Q: The target is a YbaB/EbfC family nucleoid-associated protein from a Saprospiraceae bacterium: MIDQLFGNLEEQQKQMKENLRKIPVTVQSADGAISIEMNAAREIRNVSISESALEENGVEYVEDILVTLLNEAMDKVQIEESNAMQTQMQQLLPGGLGGLSSLFK

The starting design is an 81-residue minibinder: GPRTRLERARAFADRLIKIILVFAEVGSPPALEPLLRRFREAVERSGIEDPEVRRELERVGRVFEEAIERAAERERRERER

Folding the sequences together gives this model.
């Protein structure tokens, strides 16, 4: 039997992951020649490397930039993930956590 | 009265625990830890003195901690396999 409000726990988890997938995280090199697109569900959606970045600088340069961008992307994903969960908690708990005193006084 | 307040505290705790379990299955430990911190800060700012209500809110905190630990263990196992 499926509970429609907070129904099947597995369905709620699936919905939360889908919500995170909708939150984009993009990082790029200063000139935009190398970029990474992720989402808050920690999924990499795209890696873009311009031909000029590779031709002008070579593979080792591109690899070094990618390492930097991946670490930056992971940091941003963590922030966005936490923000999204906080927002969802506010929506699921009327008054959020801030109303505890009025709720139990 | 006190009984009604305790009943509300139990219902709130149970609802919040369900939300925590959903978040813990999806979220990473670094994303979950700020939520636990905010919860504990909210309890402290609340000024709630009723020991039975505080006990229920502390139960939520323990569930939160355990959920973060399970998420961390899951990530370690995935890296090792």
């Amino acid at each position: 039997m499926i509970d429609q409000l907070f129904g099947n726990l597995e369905e709620q988890q699936k919905q939360m992951k889908e919500n995170l997938r909708k939150i984009p995280v993009t990082v790029q090199s200063a000139d935009g020649a190398i970029s990474i697109e992720m989402n808050a569900a920690r999924e990499i959606r795209n890696v873009s490397i311009s031909e000029s970045a590779l031709e002008e600088n070579g593979v080792e340069y591109v690899e070094d930039i990618l390492v930097t961008l991946l670490n930056e992307a992971m940091d941003k994903v963590q922030i966005e993930e936490s923000n999204a969960m906080q927002t969802q908690m506010q929506q699921l708990l009327p008054g959020g956590l801030g109303g505890l005193s009025s709720l139990f006084k | 009265g006190p009984r009604t307040r305790l009943e509300r505290a139990r219902a709130f705790a149970d609802r919040l625990i369900k939300i925590i379990l959903v978040f813990a299955e999806v979220g990473s430990p670094p994303a979950l830890e700020p939520l636990l911190r905010r919860f504990r800060e909210a309890v402290e700012r609340s000024g709630i003195e009723d020991p039975e209500v505080r006990r229920e809110l502390e139960r939520v905190g323990r569930v939160f901690e355990e959920a973060i630990e399970r998420a961390a263990e899951r990530e370690r196992r995935e890296r090792e396999r």

Where does it sit?

A: Mainly against target helices, on a site that includes Gln12 to Lys17 and Gln78 to Phe104. All structures and binding outcomes here are computed predictions, not lab measurements.

Q: Binder Val22, in helix 1, touches target Gln12 and Gln13. Does alanine in its place make the binder bind better?

A: No, it is predicted to bind worse. Alanine keeps only Gln13, probably being too short to cover both glutamines. The start remains the working design.

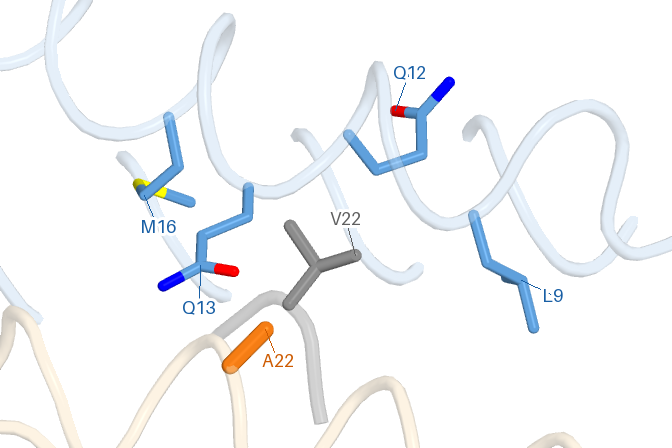
Alanine (orange) in place of Val22 (gray), with target Gln12 and Gln13 in blue. Dashes in these pictures mark polar contacts in a single prediction; the text counts only contacts that most of the models share.

Q: Binder Ile19 rests against target Phe6, Leu92 and Leu93. Does lysine in its place improve binding?

A: Yes, in the prediction. Lysine keeps Leu92 and hydrogen-bonds to target Gln88, so a carbon chain with a polar tip may suit this mixed surface. This mutant becomes the working design.

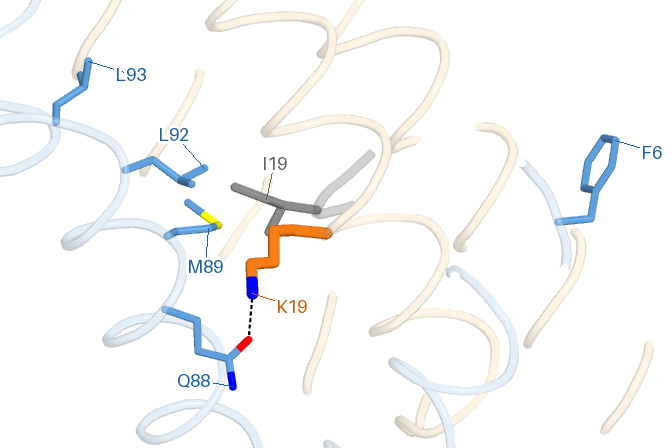
Lysine in place of Ile19, with target Phe6, Gln88, Leu92 and Leu93.

Q: In helix 2, binder Leu35 meets target Ser82, Met85 and Met89. What's the verdict on isoleucine in its place?

A: Unfavorable: weaker predicted binding, so leucine stays. Isoleucine keeps both methionines but loses Ser82. Branching nearer the backbone may fit this helical position less well.

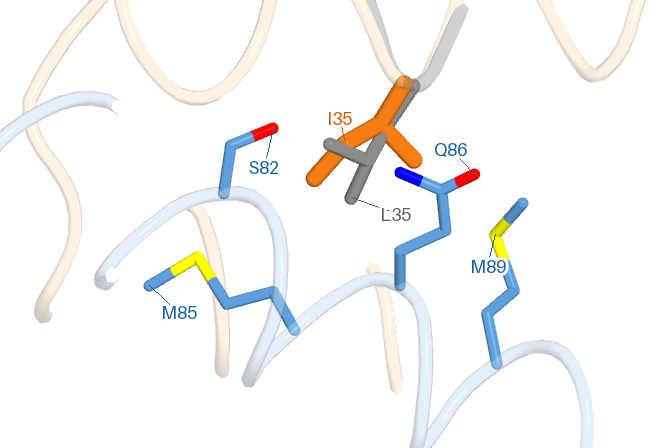
Isoleucine in place of Leu35, with target Ser82, Met85 and Met89.

Q: Binder Arg8 hydrogen-bonds to target Leu103's backbone and touches Phe104. Binder Val22 meets target Gln12, Gln13 and Met16, and Ala42 meets target Leu97. Do leucine in place of Arg8 and threonines in place of Val22 and Ala42 strengthen binding?

A: No, modelled binding falls, and the edits are dropped. Leu8 keeps Phe104 but loses the hydrogen bond, Thr22 loses Met16, and Thr42 keeps Leu97. Either loss could contribute.

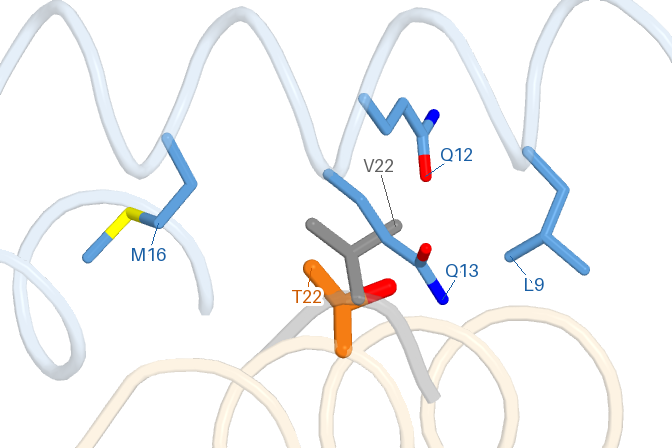
Threonine in place of Val22, with target Gln12, Gln13 and Met16.

Q: Binder Phe23 contacts target Met16, Met85 and Gln88. Binder Ala31 touches target Glu81 and makes a backbone hydrogen bond to Ser82, which binder Pro34 grazes. Do tryptophan in place of Phe23, serine in place of Ala31 and valine in place of Pro34 improve binding?

A: Yes, predicted binding improves, and all three enter the working design. Trp23 adds target Met89 and hydrogen-bonds to Gln88, which binder Lys19 stops doing. Ser31 hydrogen-bonds to target Gln78 and Glu81, while Val34 makes little contact. The new bonds plausibly help, though this mutant cannot apportion credit.

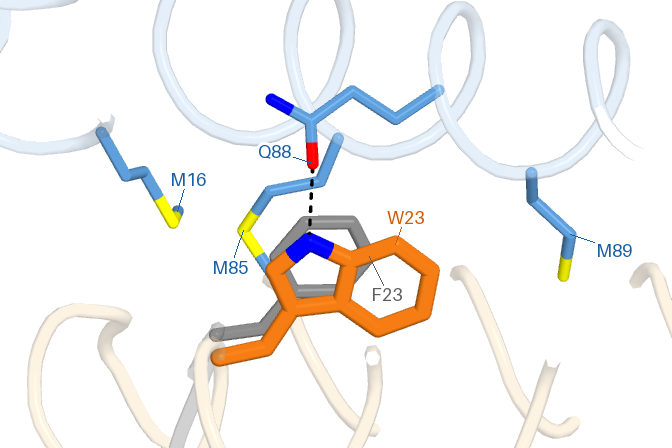
Tryptophan in place of Phe23, with target Met16, Met85, Gln88 and Met89.

Q: Binder Arg15 hydrogen-bonds to target Leu92's backbone, and Lys19 now only brushes target Gln88 and Leu92. What's the verdict on valine in place of Arg15 and phenylalanine in place of Lys19?

A: Unfavorable: much weaker computed binding, so neither stays. Val15 loses the bond, while Phe19 contacts target Met85, Gln88, Met89 and Leu92. Its ring might compete for space with binder Trp23, but the contacts don't settle the cause.

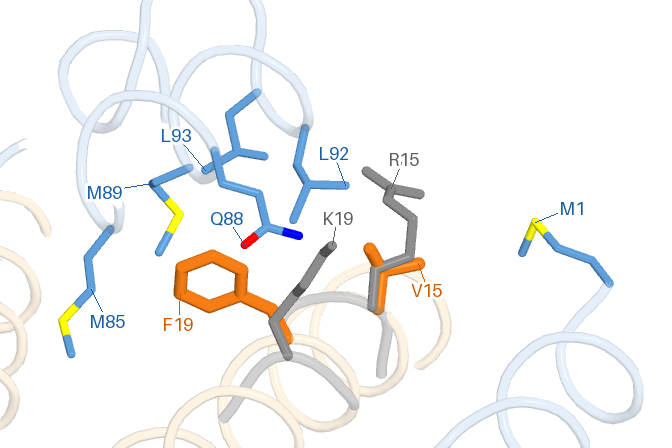
Valine in place of Arg15 and phenylalanine in place of Lys19, with target Met85, Gln88, Met89 and Leu92.

Q: Binder Arg38 skims target Gln86, Met89 and Leu97, and Ala42 rests on that leucine. Do valine in place of Arg38 and glycine in place of Ala42 make it bind better?

A: No, predicted binding stays about the same, and neither is kept. Val38 settles against Met89, while Gly42 loses Leu97 and only grazes target Leu100. Gain and loss may cancel.

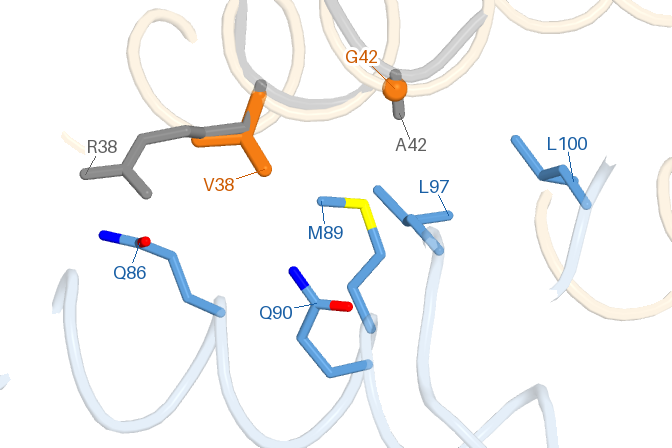
Valine in place of Arg38 and glycine in place of Ala42, with target Met89, Leu97 and Leu100.

Q: Binder Leu21 just reaches target Leu9 and Gln13, and Glu25 lies against that glutamine. Do isoleucine in place of Leu21 and threonine in place of Glu25 improve binding?

A: No, the prediction is roughly neutral, so the working design stands. Ile21 meets Leu9 more fully and Thr25 keeps Gln13, suggesting some tolerance here.

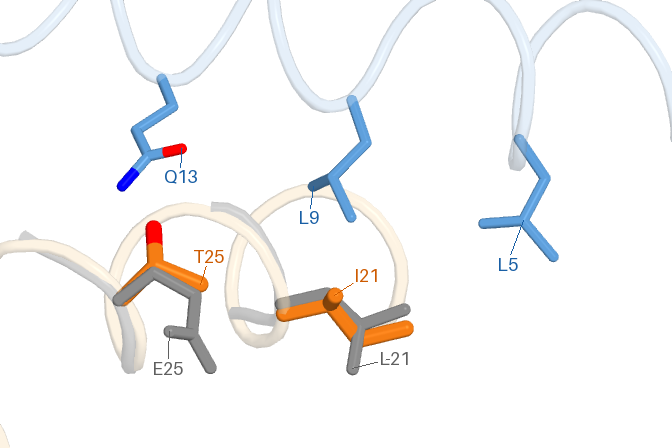
Isoleucine in place of Leu21 and threonine in place of Glu25, with target Leu9 and Gln13.

Q: Binder Ser46 touches target Ser101, while Leu57, in binder helix 3, has no consistent target contact. What's the verdict on leucine in place of Ser46 and tyrosine in place of Leu57?

A: Unfavorable: binding is expected to weaken, so both are dropped. Leu46 adds target Leu100, and both new residues reach target Phe104. Binder Ala9 loses that ring, so the added bulk may disturb an existing fit.

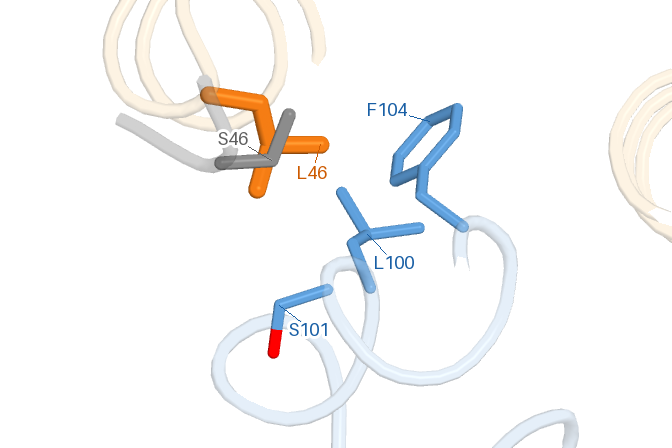
Leucine in place of Ser46, with target Leu100, Ser101 and Phe104.

Q: Does phenylalanine in place of binder Leu21, which brushes target Leu9 and Gln13, make it bind better?

A: No, modelled binding hardly changes, and leucine stays. The ring lies against Leu9, but that contact apparently adds little.

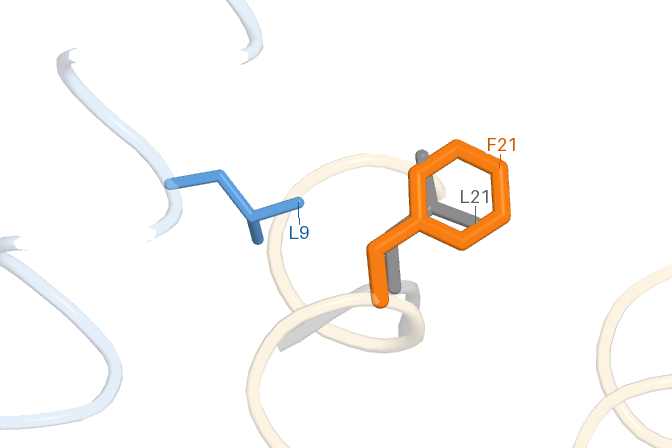
Phenylalanine in place of Leu21, with target Leu9.

Q: Binder Arg8 bonds to target Leu103's backbone and touches Phe104. Binder Trp23 bonds to target Gln88 amid Met16, Met85 and Met89. Do phenylalanine in place of Arg8 and leucine in place of Trp23 improve binding?

A: No, they make predicted binding worse and are discarded. Both keep those neighbours, but neither side chain can hydrogen-bond. That may be the cost, even though binder Lys19 regains its bond to Gln88.

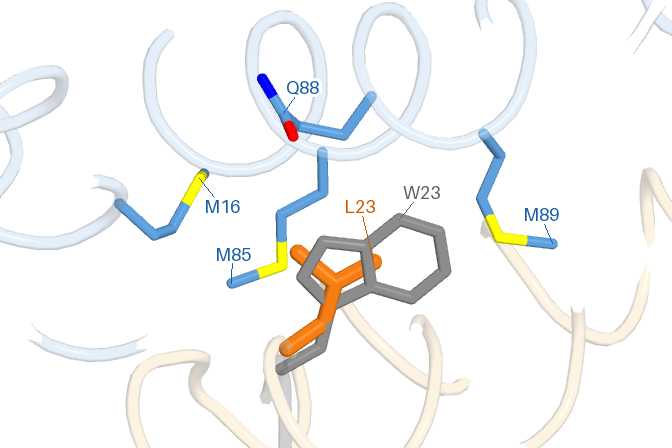
Leucine in place of Trp23, with target Met16, Met85, Gln88 and Met89.

Q: Binder Leu32 rests on target Met85, and Arg38 skims target Gln86, Met89 and Leu97. What's the verdict on glutamine in place of Leu32 and serine in place of Arg38?

A: Unfavorable: far weaker predicted binding, so neither stays. Gln32 loses steady contact, Ser38 only grazes Leu97, and binder Arg8 and Arg15 lose their bonds to the target backbone. A polar amide may be a poor partner for Met85, though that edit isn't isolated.

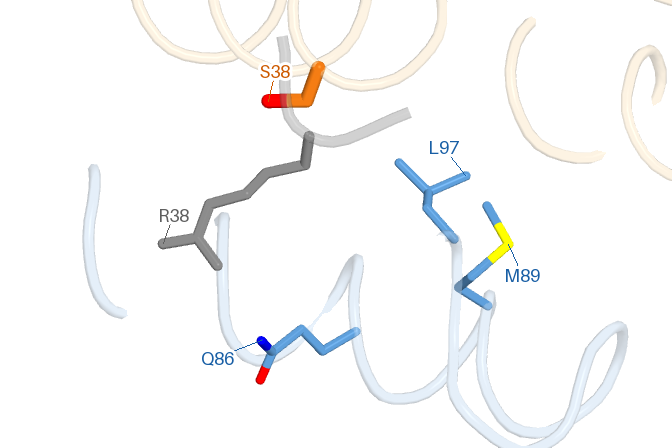
Serine in place of Arg38, with target Gln86, Met89 and Leu97.

Q: Binder Arg8 bonds to target Leu103 and, like binder Val53, touches target Phe104. Binder Leu21 brushes target Leu9 and Gln13. Do tyrosines in place of Arg8 and Leu21, with serine in place of Val53, strengthen binding?

A: No, computed binding is worse, and the working design stands. Tyr8 touches Leu103 without the hydrogen bond, Tyr21 reaches target Phe6, and Ser53 has no stable contact. Reduced cover for Phe104 is a plausible cause.

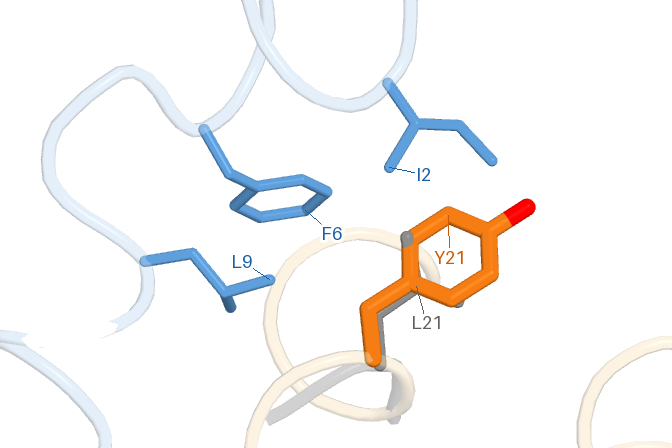
Tyrosine in place of Leu21, with target Ile2, Phe6 and Leu9.

Q: Binder Gly27, in a loop, lightly touches target Arg42, Glu81 and Met85, and Leu32 rests on that methionine. Do glutamate in place of Gly27 and tyrosine in place of Leu32 improve binding?

A: No, predicted binding is far worse, so both are dropped. Neither holds a target contact, and binder Val26 loses its backbone bond to Arg42. The loop may need glycine's flexibility, or tyrosine may not fit leucine's space.

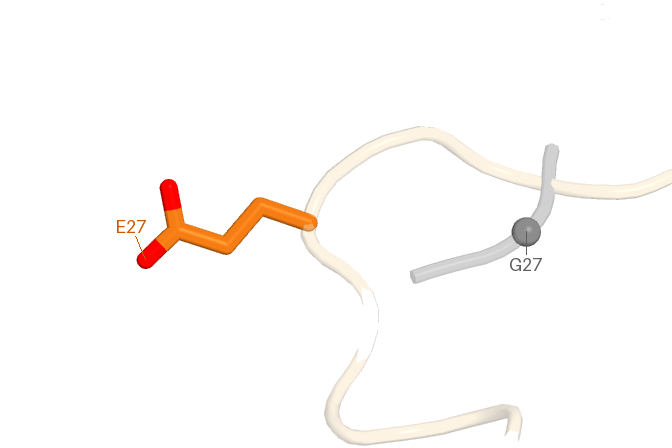
Glutamate in place of Gly27, with the old binder overlaid on the new pose and no target residue near enough to draw.

Q: Binder Leu6 has no steady target contact, and Arg15 bonds to target Leu92's backbone. What's the verdict on alanine in place of Leu6 and tyrosine in place of Arg15?

A: Favorable: stronger predicted binding, and both join the working design. Ala6 stays off the interface, while Tyr15 trades the bond for packing against Leu92, which binder Trp23 now also reaches. Binder Arg8 gains a bond to target Lys105's backbone. A ring may suit the nonpolar Leu92, but alanine could help indirectly.

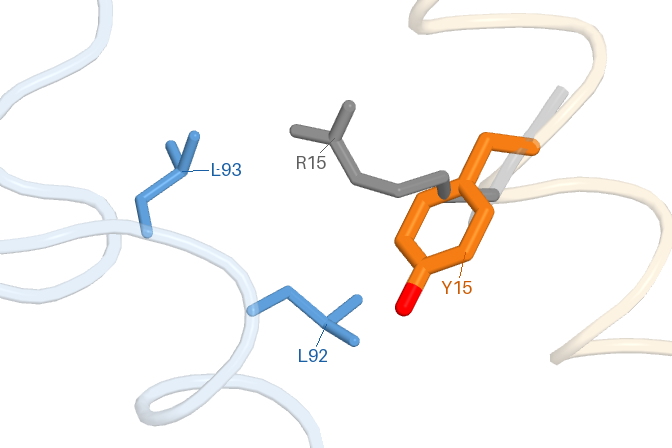
Tyrosine in place of Arg15, with target Leu92 and Leu93.

Q: Binder Trp23 contacts target Met16, Met85, Met89 and Leu92 and bonds to Gln88. Does phenylalanine in its place make the binder bind better?

A: No, it is predicted to bind far worse, so tryptophan stays. Phe23 keeps only Gln88 and Met89, with no hydrogen bond. This single edit suggests that tryptophan's larger ring and NH group matter in this design.

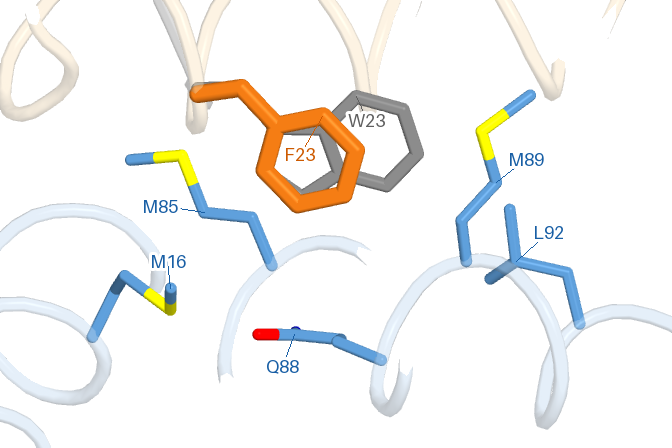
Phenylalanine in place of Trp23, with target Met16, Met85, Gln88, Met89 and Leu92.

Q: Which design comes out best?

A: The one carrying Ala6, Tyr15, Lys19, Trp23, Ser31 and Val34, with a confidently modelled interface and far better predicted binding than the start: GPRTRAERARAFADYLIKKILVWAEVGSPPSLEVLLRRFREAVERSGIEDPEVRRELERVGRVFEEAIERAAERERRERER

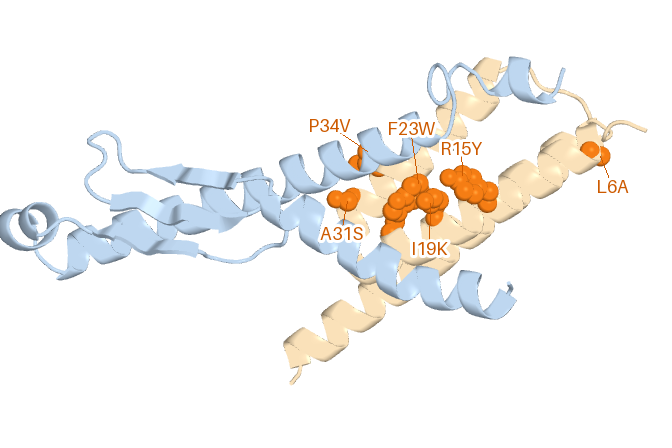
The final complex, with the target pale blue, the binder pale orange and the changed side chains as orange spheres.

Q: What does this target want from a binder?

A: The predictions most clearly favor tryptophan at binder position 23, spanning the target's methionines and bonding to its Gln88. Single edits also favor lysine over isoleucine at 19, valine over alanine at 22, and leucine over isoleucine at 35.

Combined edits suggest, less firmly, tyrosine at 15 against target Leu92, a small hydrogen-bonding residue at 31 beside target Gln78 and Glu81, glycine at 27, and leucine at 32 against target Met85. They also favor keeping binder Arg8 bonded to the target backbone near Phe104, a ring that binder Phe12 and Val53 help cover.

The predictions argue against giving up the hydrogen bonds at binder positions 8 and 23 or adding bulk at 46 and 57 together. Extra nonpolar contact at 21 brings no predicted gain.